# Recognition of the RayT transposase by a minibinder

A tyrosine on a helix of the REP element-mobilizing transposase RayT, from Dyadobacter, offered a broad ring for packing and, with an isoleucine on a nearby strand, formed a largely nonpolar patch. Variants of a 64-residue minibinder were compared at this site. All interfaces were computer models, and all effects on binding were predicted from them rather than measured.

Target sequence: MANTYTQLYIHIVFSVKGRESLISKAWKNDLYAYIGGIILNHRSKPLAINGMPDHIHILVGYSPSTPLPTLVEEIKTSSNKWIKEHFNVVNFNWQKGYGAFSYSRSSLDKLIRYIANQEKHHRKKTFREEYLQMLRDFEVEYKNEYLFDFQEIFAWS

Starting binder: MKRKKIALLIKPARNEDGELLYLVQVMDEDEDIFFEVTKTLEEAIKWAKENGYEIPEEIIKSLQ

Predicted starting complex, target first:
Amino acid sequence: MANTYTQLYIHIVFSVKGRESLISKAWKNDLYAYIGGIILNHRSKPLAINGMPDHIHILVGYSPSTPLPTLVEEIKTSSNKWIKEHFNVVNFNWQKGYGAFSYSRSSLDKLIRYIANQEKHHRKKTFREEYLQMLRDFEVEYKNEYLFDFQEIFAWS
Amino acid sequence: MKRKKIALLIKPARNEDGELLYLVQVMDEDEDIFFEVTKTLEEAIKWAKENGYEIPEEIIKSLQ
Repeated sequence: MANTYTQLYIHIVFSVKGRESLISKAWKNDLYAYIGGIILNHRSKPLAINGMPDHIHILVGYSPSTPLPTLVEEIKTSSNKWIKEHFNVVNFNWQKGYGAFSYSRSSLDKLIRYIANQEKHHRKKTFREEYLQMLRDFEVEYKNEYLFDFQEIFAWS
Repeated sequence: MKRKKIALLIKPARNEDGELLYLVQVMDEDEDIFFEVTKTLEEAIKWAKENGYEIPEEIIKSLQ
């Protein structure tokens, strides 16, 4: 509605399914741009998209006109199809599930830089260490059997 | 080896209200990726140039 004003910033995180689905340095930026387009089509603003071969971080200026689970599913389904069609990664798939964390506007600059510097950040830390720290920082209760199947990735290859 | 600051994409898209917007994706010298959204192509080009990003001619031609 034209009379509705929101400032909702959601950091979305999810992982590839396994070694057959690792994101390639050669096409990662095309993937991130494709996802940015999906976000824009859903009245939302892509503020940062980056990651490593095993996972992706998406910071969105989120419009509640699309339910968050619907937006994430559209991102996963459309990008999966797009990857298979354009880069011949026939077995590419995302893992079920995602993390989503809300932020204030005052936190955005720091978070955008954190997402932009993923390669540097992961030189010393795995995605598992990163994701568990986020869950702890946001006090999100979890069960180990419902976490991602984590890879140990420290660099693009 | 060293990459220049460069625009990877400038692409039109519309939001739910039918407004035409431009998605800008850029990469800096450290290969860090940034996004911007503008209301016009002119603004997208201006933003990229003001921030030191080279815009390949093929991107400009693709928007004709």

The binder's third strand laid Phe35 against that patch, target Tyr32 and Ile49, and Phe34 against target Ile112 and Ala116. An acidic binder loop met target Arg43. Each variant was built on the baseline, the best design up to that point.

## The acidic loop and the central patch

Following E16K/F35L, the binder was predicted to bind much more weakly. Binder Glu16 had formed a salt bridge with target Arg43, and binder Phe35 had covered the patch. The variant could not be placed reliably, so charge reversal and loss of the ring both remained possible causes.

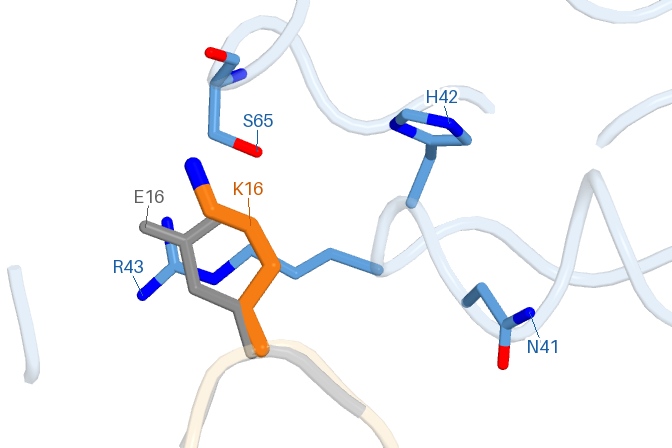
E16K, laid onto the earlier pose near target Asn41, His42 and Arg43, with the old side chain gray, the new one orange and target residues blue. In every panel, a dashed line is a polar contact in that particular model; the description keeps to bonds found in a majority of the models.

The Q25S/F35Y variant bound far worse in the model, with no dependable arrangement on the target. Serine may have been too short to keep the hydrogen bond from binder Gln25 to the backbone of target Asn29, while tyrosine brought a hydroxyl that could be costly to bury.

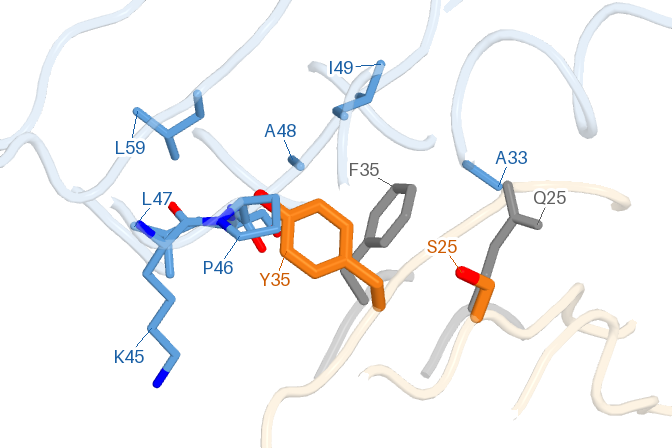
Q25S/F35Y, laid onto the earlier pose near target Ala33, Pro46, Ala48 and Ile49.

For Q25N/D32Y, the computed interface was likely worse than the baseline's. Asparagine shortened the amide that had reached target Asn29, and a bulky ring replaced binder Asp32 beside target Ala116. The new geometry was too uncertain to separate these effects.

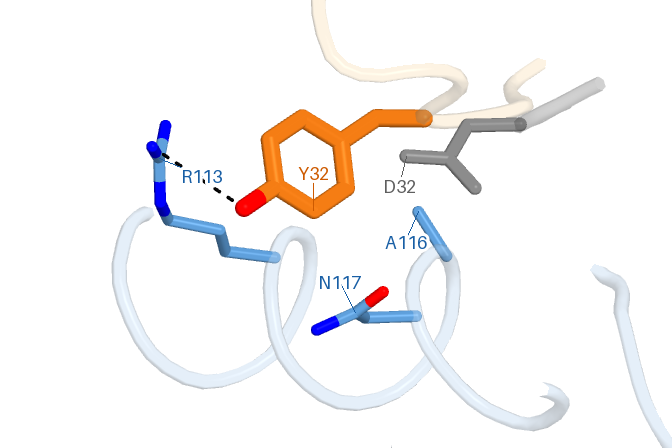
D32Y beside target Arg113, Ala116 and Asn117.

The model estimated that D17Y/I33S diminished binding. The mutations removed the charge that had paired binder Asp17 with target Arg43 and the nonpolar bulk that binder Ile33 had rested against target Asn29. Either loss could have mattered, but no trustworthy complex emerged.

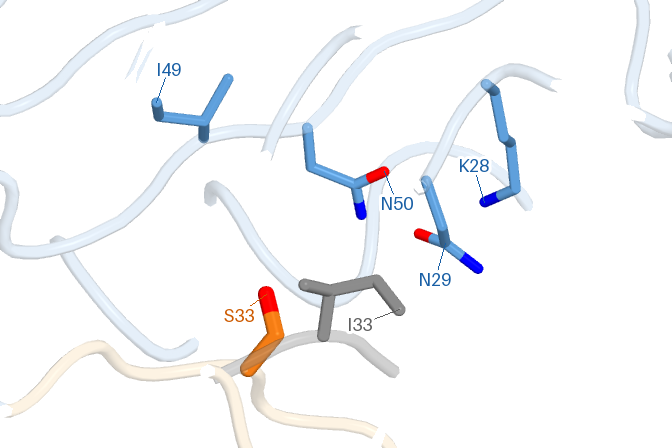
I33S near target Lys28, Asn29, Ile49 and Asn50.

Grafting D32N/I33L onto the baseline greatly improved its predicted grip. Binder Leu33 kept the contact with target Asn29, added target Tyr32 and Asn50, and made a backbone-to-backbone hydrogen bond with target Ala116. Binder Asn32 touched target Asn117 as well as Ala116. Leucine, which branches farther from the backbone than isoleucine, may have let the strand settle closer, although removing the neighboring charge could also have helped. Both mutations were carried forward.

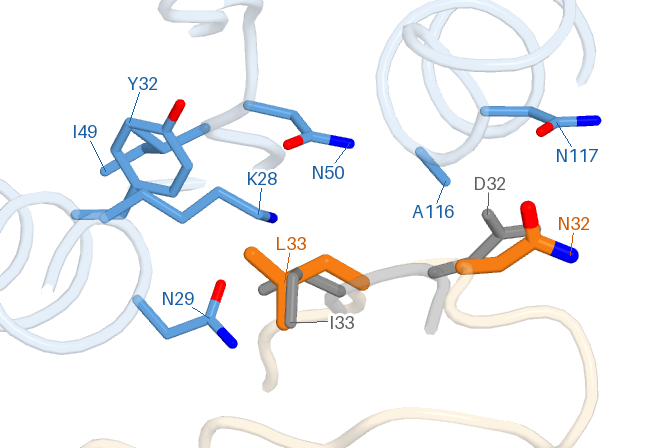
D32N/I33L among target Asn29, Tyr32, Asn50, Ala116 and Asn117.

## Along the helix toward target Arg43

The L23I/P56E variant was compared with this new baseline, and its predicted binding was judged far worse. Binder Leu23 had lain against target Ala33, Gly36 and Leu40, whereas binder Pro56 had made no lasting contact. With the variant's position unresolved, a poorer fit to the helix and a disturbed binder fold were both plausible.

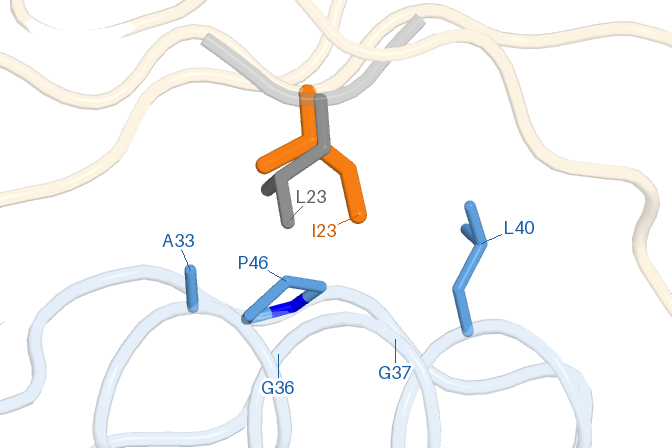
L23I facing target Ala33, Gly36, Gly37 and Leu40.

Following L9S/R14W, the binder was expected to bind more strongly. Binder Arg14 had only grazed target Asn41, but Trp14 engaged it in a hydrogen bond involving the backbone. Binder position 9 still just brushed target Ala33, and binder Ala13 gained contact with target Leu40. A small shift of the first strand may have outweighed losses elsewhere, including a salt bridge between binder Glu31 and target Lys25. Both mutations were kept.

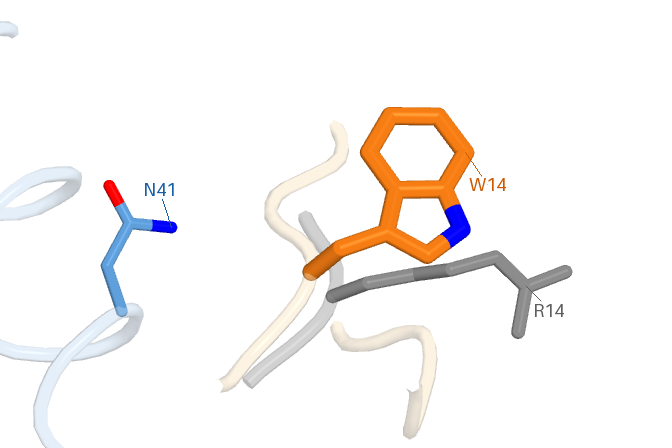
R14W beside target Asn41.

The E16K/F34Y variant was predicted to bind about as well, and the baseline stood. Binder Lys16 gave up the salt bridge to target Arg43 and a hydrogen bond to target His42, but kept its backbone bond to target Asn41 and gained packing and hydrogen bonding there. Binder Tyr34 met target Ile112 and Ala116 as phenylalanine had. Gains and losses apparently balanced.

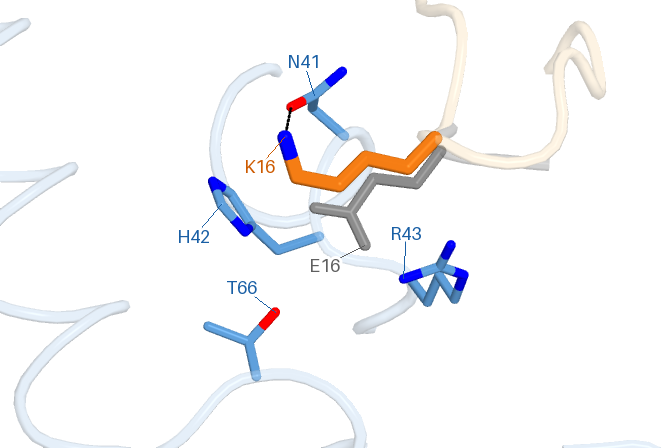
E16K near target Asn41, His42, Arg43 and Thr66.

For E16P/Q25N, the modelled interface was likely far worse than the baseline's, and its structure was uncertain. Proline lacks an amide hydrogen and restricts the chain, which could have broken the backbone bond to target Asn41. Shortening binder Gln25 again put its bond to target Asn29 at risk.

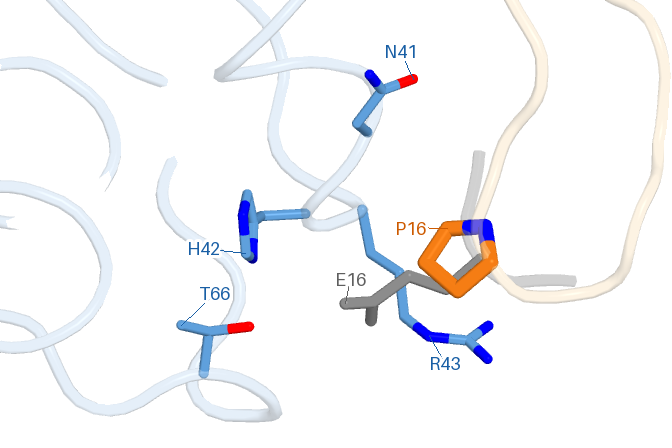
E16P near target Asn41, His42 and Arg43.

## The binder's third strand

The model estimated that E31F/N32M sharply diminished binding. Binder Glu31 had sat near the like charge of target Glu119, and binder Asn32 against target Ala116. Any relief of repulsion seemed insufficient to offset large nonpolar groups at this polar edge, though the model offered no firm placement to check.

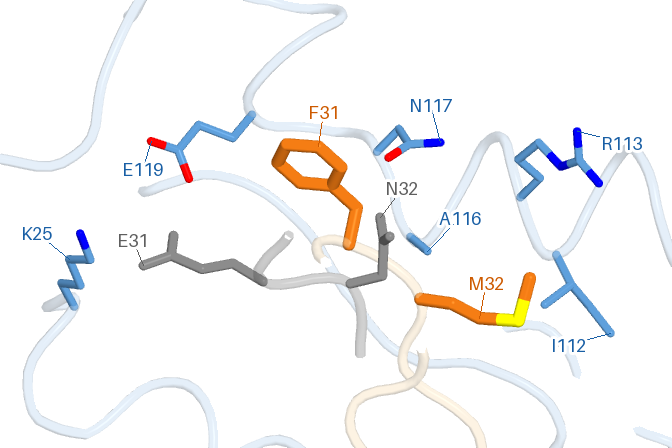
E31F/N32M near target Lys25, Ala116, Asn117 and Glu119.

Grafting L33F/F34I onto the baseline greatly loosened its predicted grip and left its orientation in doubt. A ring at binder position 33 may have crowded target Tyr32 and Asn50, while isoleucine at binder position 34 may have failed to span target Ile112 and Ala116.

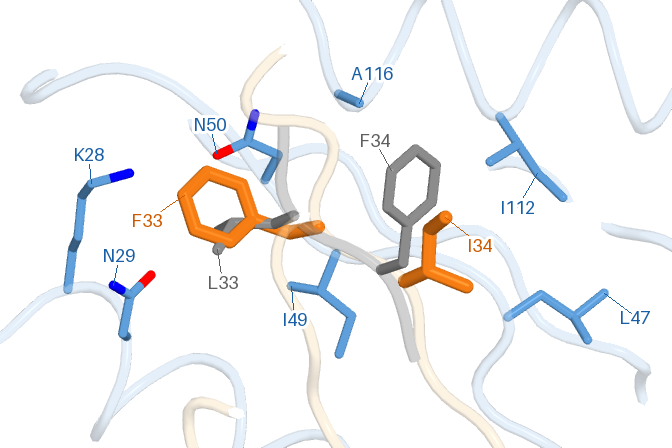
L33F/F34I among target Asn29, Asn50, Ile112 and Ala116.

The L8V/F34L variant was judged far worse in computed binding. Binder Val8 fell short of target Asn29, and binder Leu34 only skimmed target Leu47, Ala48 and Ile112, losing Ala116. Binder Gln25 also lost its hydrogen bond to target Asn29. The smaller side chains apparently left gaps that new contacts with target Ala33 and Leu40 did not compensate for.

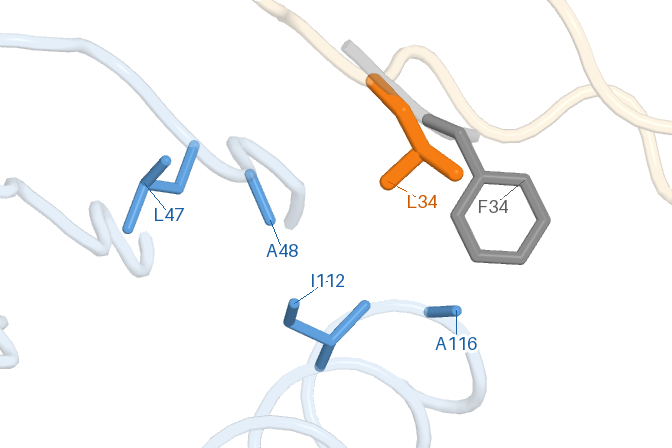
F34L near target Leu47, Ala48, Ile112 and Ala116.

Following N32L/F35M, predicted binding was much weaker, and no convincing complex formed. Leucine removed the binder's polar amide beside target Ala116. Flexible methionine may also have been a poor substitute for the flat ring that had covered target Tyr32, Ala48 and Ile49.

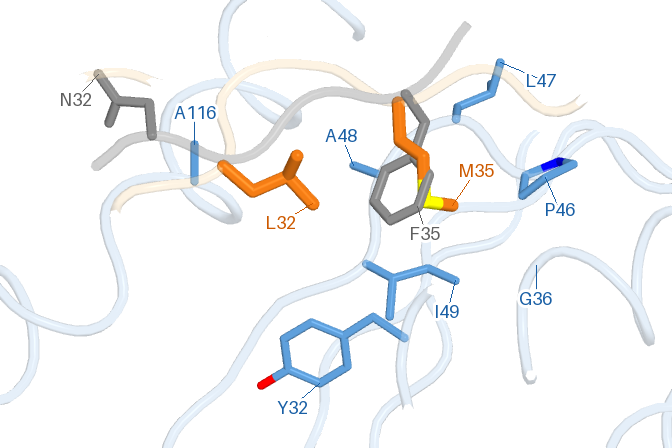
N32L/F35M with target Tyr32, Ala48, Ile49 and Ala116.

The Q25E/F35A variant bound far worse in the model, which could not position it securely. Charged glutamate cannot donate a hydrogen bond, as binder Gln25 probably had to target Asn29, and alanine left only a methyl group for the central patch. Either could have accounted for the decline.

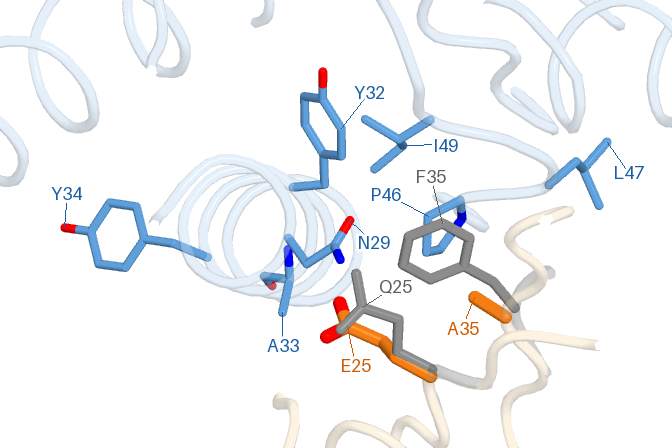
Q25E/F35A, laid onto the earlier pose near target Asn29, Tyr32, Ala33 and Ile49.

## The binder's first strand and adjoining loop

For A13V/E16K, the computed interface was likely better than the baseline's. Binder Ala13 had touched only target Leu40, whereas valine also reached target Gly37 and Asn41. Binder Lys16 lost the salt bridge but lay along target Asn41, His42 and Arg43, keeping the backbone bond to Asn41 and adding a hydrogen bond to it. Valine plausibly filled the space over the glycine, although neither mutation was tested alone. The pair entered the baseline.

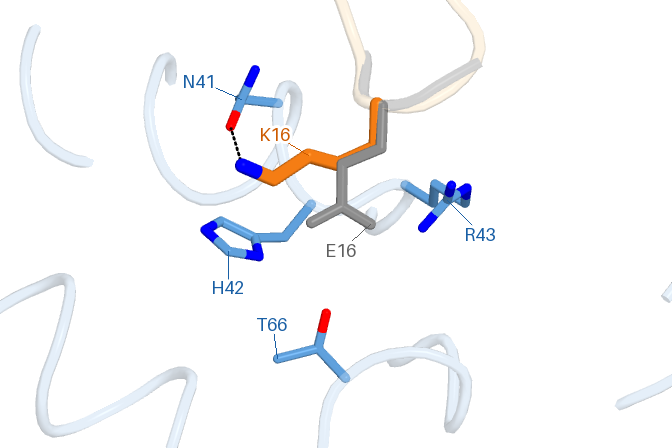
E16K alongside target Asn41, His42 and Arg43.

The model estimated that K11F/D17E greatly diminished binding. The binder took up a different orientation: its Lys11 had rested on target Ala33, but Phe11 lay against target Tyr32, Pro46, Ala48 and Ile49. Binder Glu17 lost the salt bridge to target Arg43. The added ring may have competed with binder Phe35 for the patch.

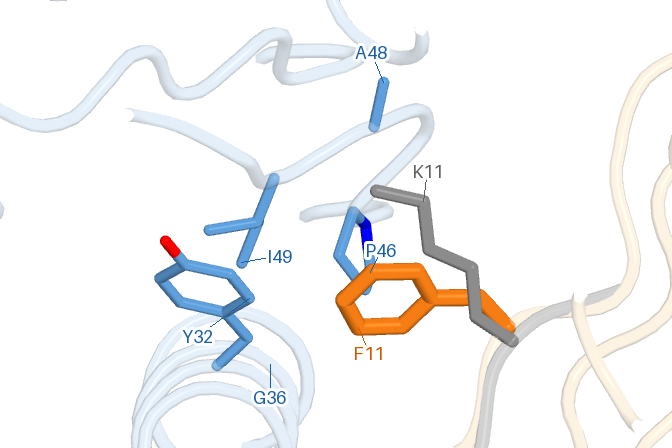
K11F, with the old binder laid onto the new pose, near target Tyr32, Pro46, Ala48 and Ile49.

## The interface as a whole

The best design carried L9S/A13V/R14W/E16K/D32N/I33L and was predicted to bind far better than the starting binder.

Final binder: MKRKKIALSIKPVWNKDGELLYLVQVMDEDENLFFEVTKTLEEAIKWAKENGYEIPEEIIKSLQ

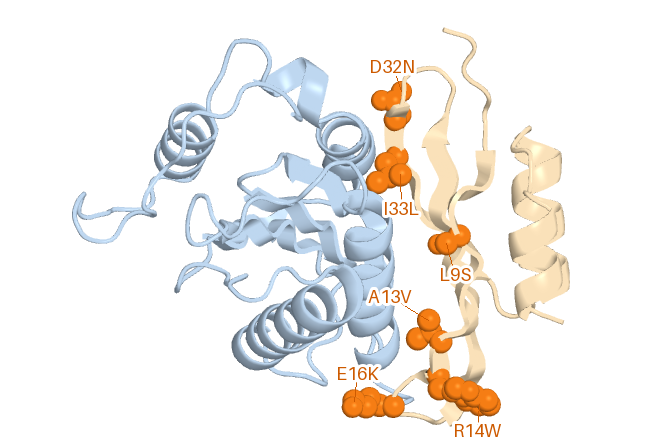
The final complex, with the target pale blue, the binder pale orange and side chains that differ from the start as orange spheres.

The predictions favored a nonpolar third strand on the binder, with Leu33 against target Tyr32 and backbone-bonded to target Ala116, an aromatic ring at position 34 over target Ile112 and Ala116, and Phe35 on the central patch. Around this core they favored a small neutral amide at binder position 32, binder Leu8 and Gln25 reaching target Asn29, binder Val13 against the helix, and binder Asp17 paired with target Arg43. Binder positions 14 and 16 held target Asn41 through hydrogen bonds involving the backbone, and position 16 could carry either charge.

Because the mutations came in pairs, these individual preferences remained inferences. The predictions disfavored variants that replaced binder Phe35, Gln25 or Leu23, removed the ring at binder position 34, put bulky side chains at the polar start of the third strand, or introduced proline at binder position 16 or a rival ring at position 11.